# Mutating an antibody Fv against a mycobacterial excisionase-family DNA-binding domain

Target sequence: MTVEANTLAAQIAALITAAQVATTPSPREPLVPTLFTVPEAAKHLRCAESTVWQLLRARELRSTRVGRRRFIPADAITEYLAGMSA

Starting Fv, with VH and VL each numbered sequentially: VH: QVQLVQSGAEVKKPGESVKVSCKASGYTFTNHYMHWVRQAPGQGLEWMGWIFPKSGRTQYNEKFKGRVTITADKSTSTAYMELSSLRSEDTAVYYCARRGLLEDYWGQGTTVTVSS VL: DIQMTQSPSSLSASVGDRVTITCKASQNIDFLLAWYQQKPGKAPKLLISSASTLQSGVPSRFSGSGSGTDFTLTISSLQPEDFATYFCQQDSNYTSTFGQGTKVEIK

The two are predicted to dock like this:
Amino acid sequence: MTVEANTLAAQIAALITAAQVATTPSPREPLVPTLFTVPEAAKHLRCAESTVWQLLRARELRSTRVGRRRFIPADAITEYLAGMSA
Amino acid sequence: QVQLVQSGAEVKKPGESVKVSCKASGYTFTNHYMHWVRQAPGQGLEWMGWIFPKSGRTQYNEKFKGRVTITADKSTSTAYMELSSLRSEDTAVYYCARRGLLEDYWGQGTTVTVSS
Amino acid sequence: DIQMTQSPSSLSASVGDRVTITCKASQNIDFLLAWYQQKPGKAPKLLISSASTLQSGVPSRFSGSGSGTDFTLTISSLQPEDFATYFCQQDSNYTSTFGQGTKVEIK
């Protein structure tokens, strides 16, 4: 699968793995990896942090604040990746 | 190529409403936010609001809440901005704009003149 | 509501001068600050997004810096085509706000 040889399949596999880890019963993390910091999102998407900031400005990628910290919800990443594969 | 083509100039009286259109082409209209920005003569830029056409969600500058309505017609790839209860200080050029990653796309502007 | 205070409101400069324009946000906007150039009768042109990312076709004499609340646009050596009005814009939350603008005029 050519998509798998590129970034999309790797990104999907990483999201599936993260979801599986979040649902693994032991030891439970009270903050599941459903929220990414900008550096974490960049690592996950395999792009520069500056690219993530450009995506946020364009509103191609959603973010939210928890307190004064900015996070990217996992479903925002999923929606972004789905737009790439469509 | 991405293009945003706006409706023509309007002359209005105080108390009336104006509805400006912005027809988009060259991209998937429903997948990108559309912004509205105005500029009164000799003044700065003023953000009015945005719409996400897929969902119809909007956000408005509080200054205009109650007077501005932003809509989108997905079937014609056209966004609309309607400003009601017009005053002379609403005389401005009104722009639609879409953000890209390495450049922005702006309509040509629509001059709205409000005069008694 | 995030307010953007831009300074100076105007300045006079000569070709070759280094020009610095500042923009201050009333609250943290991370890197979500853009700089625009506007010439009379034209739509604004995006110069810099995300505080420091130079846009396509923009000369390298333009640079942006800052994060959080304090941001700077620098023109390292002013050219004749750079006489224009400059605006900052924030996009941190659900709303967007422009600074009031800085007019750069020929001395």

Every structure and binding outcome described here is computed rather than measured.

## Round 1: VL D91G

Problem: Does VL D91G hurt binding?

Solution: Yes, predicted binding falls sharply. VL D91 in CDR-L3 only grazes target R57 and R59, yet the glycine variant has no reliable bound pose. Removing a negative charge near two arginines may be costly, and glycine may also loosen the loop. The starting design remains the template, the best design so far.

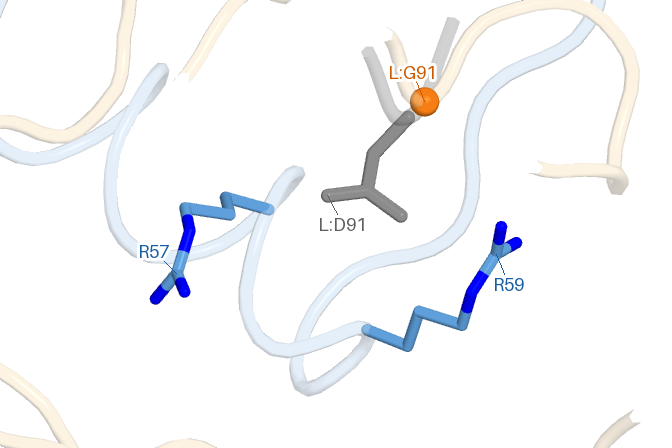
VL D91G laid onto the template's pose near target R57 and R59, with the old side chain gray, the new one orange and target residues blue. Here and below, any dashes link polar atoms that lie close in one sampled model; only those that persist from model to model count as bonds in the text.

## Round 2: VL F31L

Problem: Predict the consequence of VL F31L for target engagement.

Solution: Engagement is probably stronger. Both phenylalanine and leucine at this CDR-L1 position pack against target W53. Elsewhere, VH R98 gains a salt bridge to target E60 and VL S49 a hydrogen bond to target Q54, while VL S50 stops packing on W53. The smaller side chain may keep the hydrophobic contact while letting the Fv settle better. This variant becomes the template.

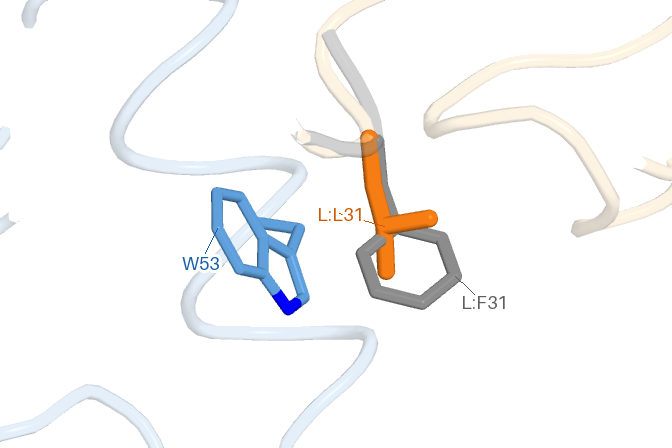
VL F31L beside target W53.

## Round 3: VL I29L

Problem: For the VL I29L variant, in which direction does binding change?

Solution: Predicted binding stays about level. Isoleucine in CDR-L1 brushes target R65, and leucine brushes both R65 and R70. The VH R98 salt bridge to target E60 and a VL S92 hydrogen bond to R70 disappear without evident cost. The two similarly sized side chains seem interchangeable here, and the template keeps I29.

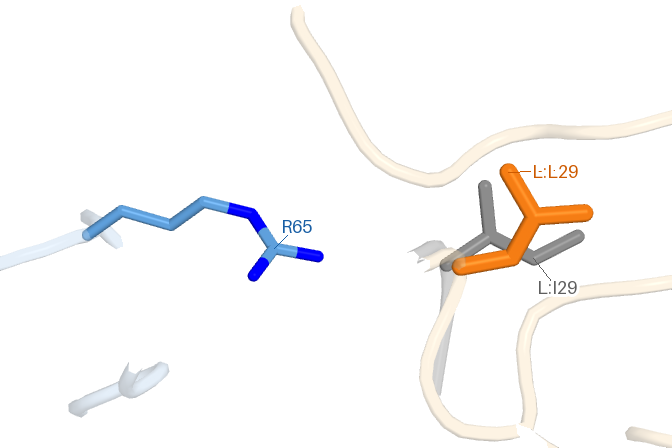
VL I29L near target R65, with the old binder laid onto the new pose.

## Round 4: VL S50F

Problem: Is VL S50F harmful to binding?

Solution: Yes, binding is predicted to be far weaker. This CDR-L2 serine lightly touches the target helix at S50, W53 and Q54. With phenylalanine, no dependable pose emerges, plausibly because the ring cannot fit so close to the helix. The mutation is dropped.

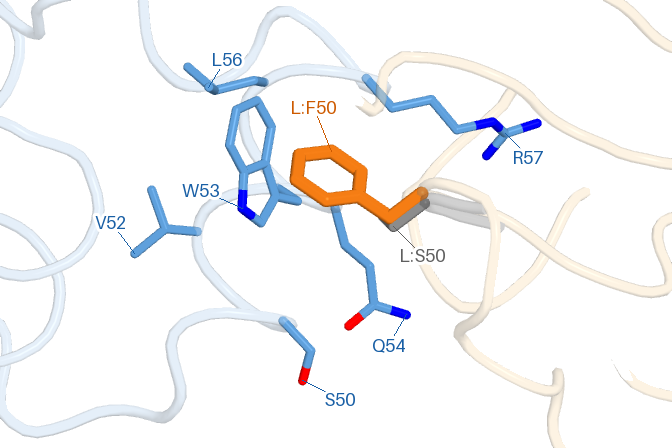
VL S50F laid onto the template's pose near target S50, W53, Q54 and R57.

## Round 5: VL N28D

Problem: What does VL N28D do to target engagement?

Solution: Engagement probably does not change. This CDR-L1 residue hydrogen-bonds to target R65 through its backbone, which aspartate does equally well. The added charge forms no salt bridge, and VL S49 loses its hydrogen bond to target Q54. The template keeps N28.

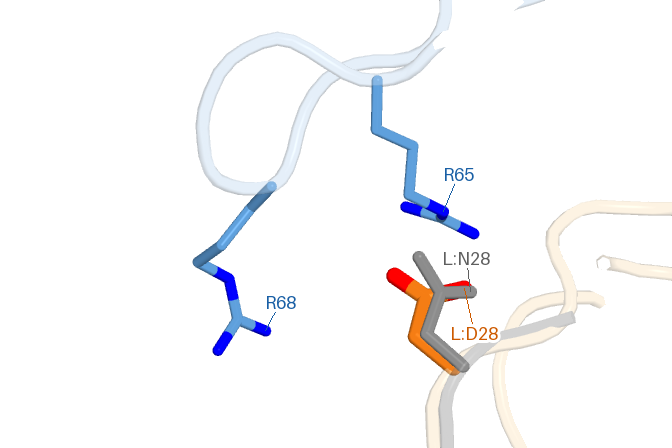
VL N28D near target R65 and R68.

## Round 6: VL D91G

Problem: With VL D91G made on the F31L template, which way does binding move?

Solution: Steeply downward in the prediction. In this template, VL D91 forms a salt bridge with target R59, and glycine again leaves no credible pose. The same result in both backgrounds suggests that the acidic side chain helps hold the Fv against this basic patch. D91 stays.

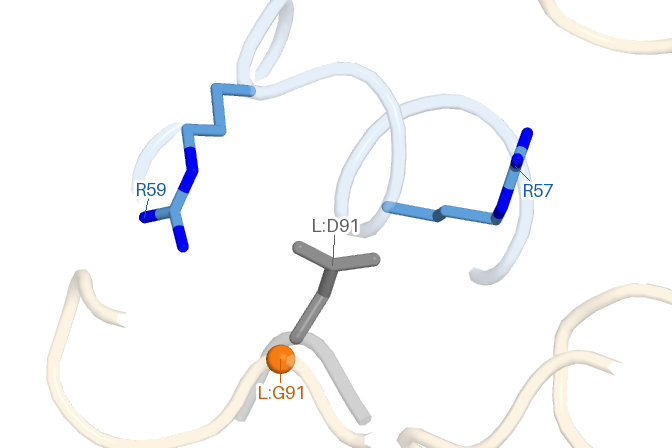
VL D91G laid onto the template's pose beside target R57 and R59.

## Round 7: VL D30S

Problem: Does VL D30S hurt binding?

Solution: Yes, severely, according to the prediction. VL D30 in CDR-L1 packs against target W53 and forms salt bridges with target R65 and R70. Serine is polar but cannot offset their charges, which may be why the variant finds no convincing pose. The template is unchanged.

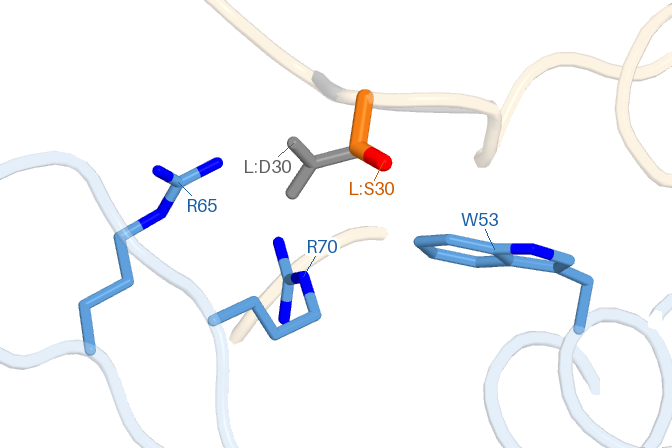
VL D30S laid onto the template's pose near target W53, R65 and R70.

## Round 8: VL D30W

Problem: Predict how VL D30W affects target engagement.

Solution: Engagement is probably far weaker. Tryptophan offers a large surface in place of the aspartate's salt bridges to target R65 and R70, but no reliable pose results. Since both a small and a large neutral residue fare badly, the missing charge is the likeliest common cause. D30 is retained.

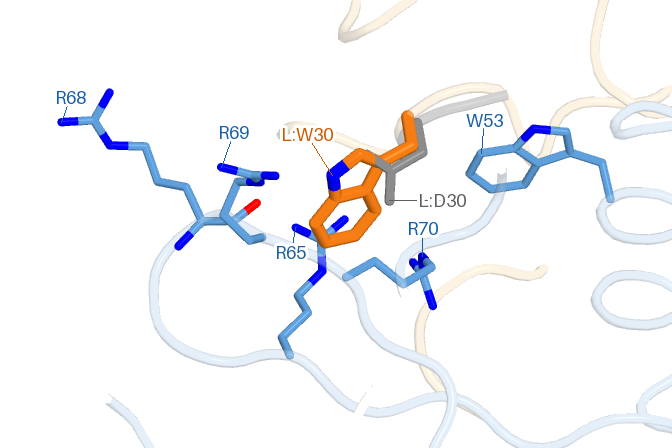
VL D30W laid onto the template's pose among target W53, R65, R68, R69 and R70.

## Round 9: VL I29Y

Problem: For the VL I29Y variant, indicate the direction of any change in binding.

Solution: Predicted binding goes down. Where isoleucine only skims target R65, tyrosine packs on R65 and R68 and makes a backbone hydrogen bond to R65. VL D30 also gains contacts with target R69 and R70.

However, VL N28 loses its bond to R65, VH R98 its salt bridge to target E60, and VH R99 its packing on target A58. Given that leucine is tolerated, the larger ring may shift the Fv at the expense of other contacts. The template keeps I29.

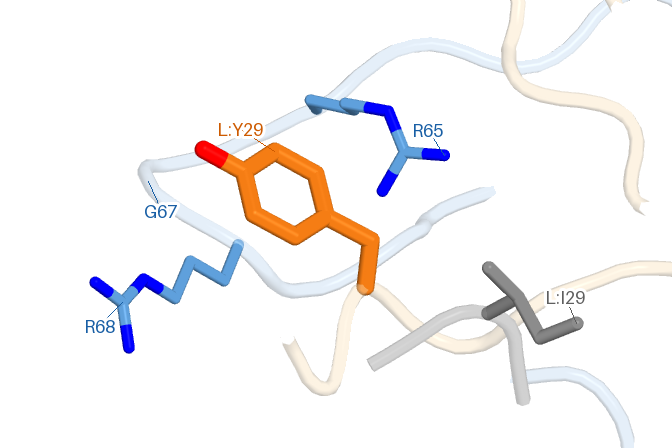
VL I29Y near target R65, G67 and R68, with the old binder laid onto the new pose.

## Round 10: VL S50L

Problem: Does VL S50L weaken binding?

Solution: Yes, the predicted loss is large. Leucine turns the serine's glancing contacts into packing against target W53, Q54 and R57. Meanwhile, CDR-H3 loses hydrogen bonds from VH R99 to the R57 backbone and from the VH L101 backbone to Q54. As with phenylalanine, extra bulk here seems to disturb how the helix sits. VL S50 stays.

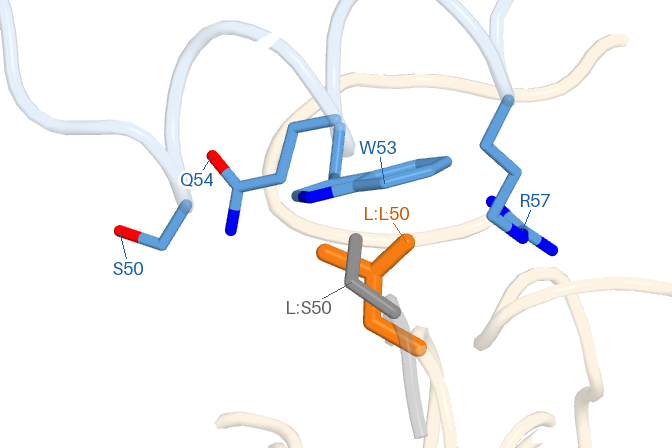
VL S50L against target S50, W53, Q54 and R57.

## Round 11: VH W50D

Problem: What consequence does VH W50D have for target engagement?

Solution: Probably little or none. The CDR-H2 tryptophan packs on target R59, whereas aspartate forms a salt bridge with it. VH H35 and VL Y94 gain contacts with R59, and Y94 also packs on target R62. VL N93 loses its hydrogen bond to R59, as does VL S49 to target Q54. Arginine can pair with either a ring or an acid, and the trade appears even. The template keeps VH W50.

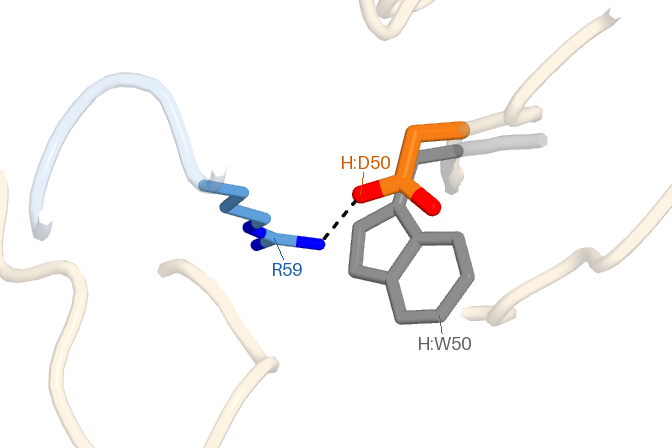
VH W50D beside target R59.

## Round 12: VH D104E

Problem: In which direction does VH D104E move binding?

Solution: Downward, as modelled. Both acids at this CDR-H3 position form a salt bridge with target R57. With glutamate, however, VH R98 loses its salt bridge to target E60 and VH R99 its hydrogen bond to the R57 backbone. The longer side chain may preserve its own pairing by displacing the loop. D104 is kept.

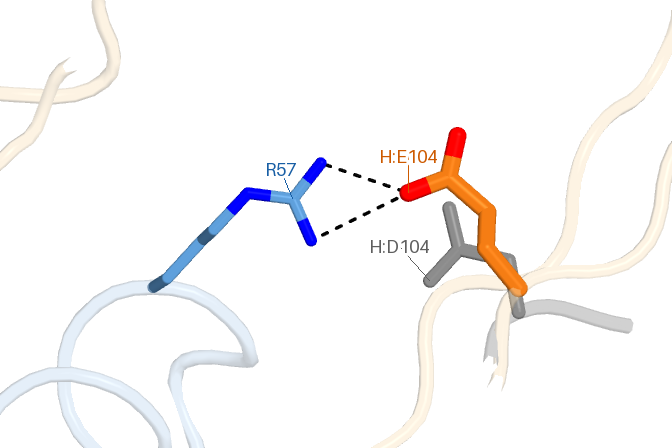
VH D104E beside target R57.

## Round 13: VL N93S

Problem: Does VL N93S hurt binding?

Solution: No, it is predicted to help. Asparagine and serine at this CDR-L3 position both make a backbone hydrogen bond to target R59. Hydrogen bonds from VH R99 to the target R57 backbone and from VL S49 to target Q54 are lost, so the contacts do not explain the gain. The variant, carrying VL F31L and N93S, becomes the template.

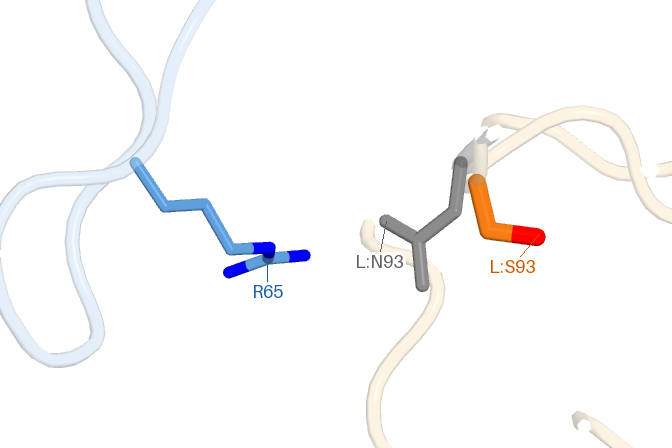
VL N93S shown with target R65.

## Round 14: VL I29L

Problem: Predict the effect of VL I29L on engagement in the new template.

Solution: There is probably no change. Leucine again adds a faint touch on target R70 to the one on R65, while VL S50 loses a hydrogen bond to the target Q54 backbone. The swap seems neutral in both backgrounds and is not carried forward.

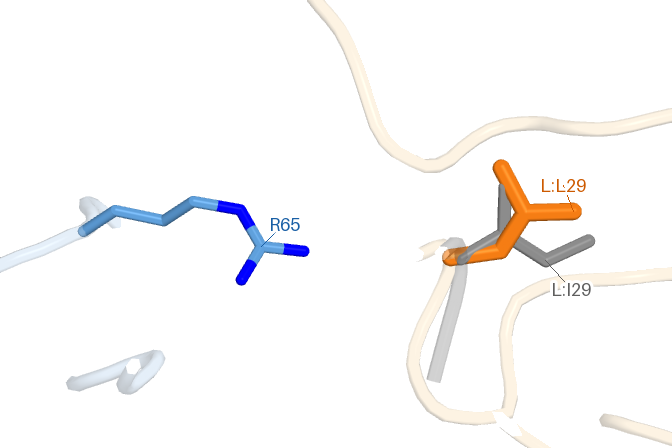
VL I29L near target R65.

## Round 15: VL Q55H

Problem: For the VL Q55H variant, does binding shift either way?

Solution: No clear shift is predicted. The CDR-L2 glutamine only grazes target Q54, and histidine makes no steady contact. Hydrogen bonds from VH N31 to the target G83 backbone and from VL S50 to the Q54 backbone also vanish. The position appears peripheral, and the template keeps Q55.

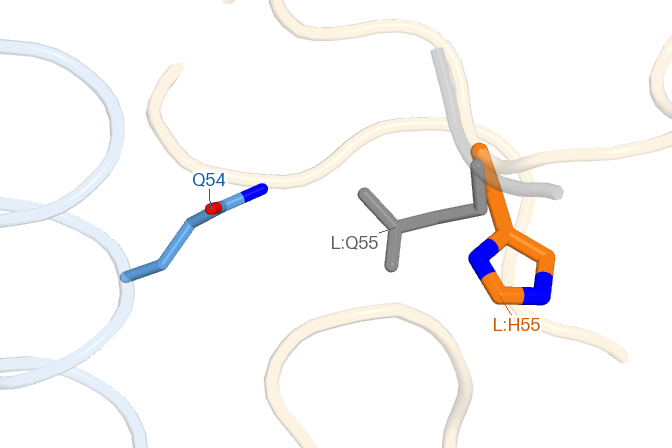
VL Q55H near target Q54.

## The design with VL F31L and N93S

The best design overall carries these two mutations. It is predicted to bind far better than the starting Fv, with moderate confidence in the modelled interface.

Final sequence: VH: QVQLVQSGAEVKKPGESVKVSCKASGYTFTNHYMHWVRQAPGQGLEWMGWIFPKSGRTQYNEKFKGRVTITADKSTSTAYMELSSLRSEDTAVYYCARRGLLEDYWGQGTTVTVSS VL: DIQMTQSPSSLSASVGDRVTITCKASQNIDLLLAWYQQKPGKAPKLLISSASTLQSGVPSRFSGSGSGTDFTLTISSLQPEDFATYFCQQDSSYTSTFGQGTKVEIK

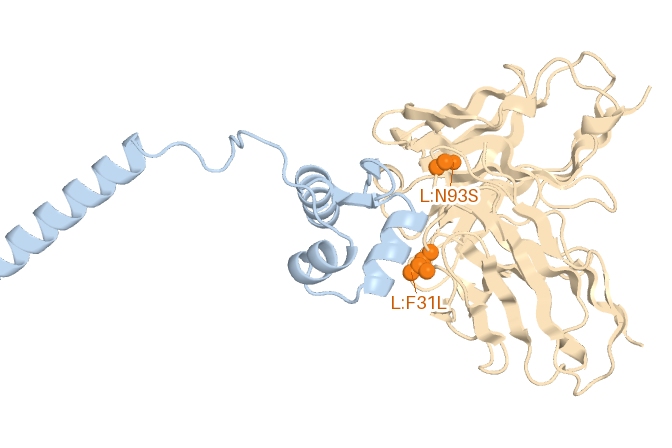
The final complex, with the target pale blue, the binder pale orange and side chains that differ from the start as orange spheres.

## What this target wants from a binder

The predictions favor acidic side chains facing the target's arginines: VL D30 for R65 and R70, VL D91 for R59, and VH D104 for R57, where aspartate outperforms glutamate. Further acids at VL 28 or VH 50 bring no predicted gain.

Along the target helix from W53 to R57, the modelled packing comes from leucines at VL 31, VL 32 and VH 101, with leucine preferred to phenylalanine at VL 31. Serine is favored at VL 50 beside that helix, and over asparagine at VL 93.

The predictions argue against removing the charge at VL 30 or VL 91, placing a bulky residue at VL 50, or putting tyrosine at VL 29. Added packing at those last two positions comes with lost contacts elsewhere and weaker predicted binding.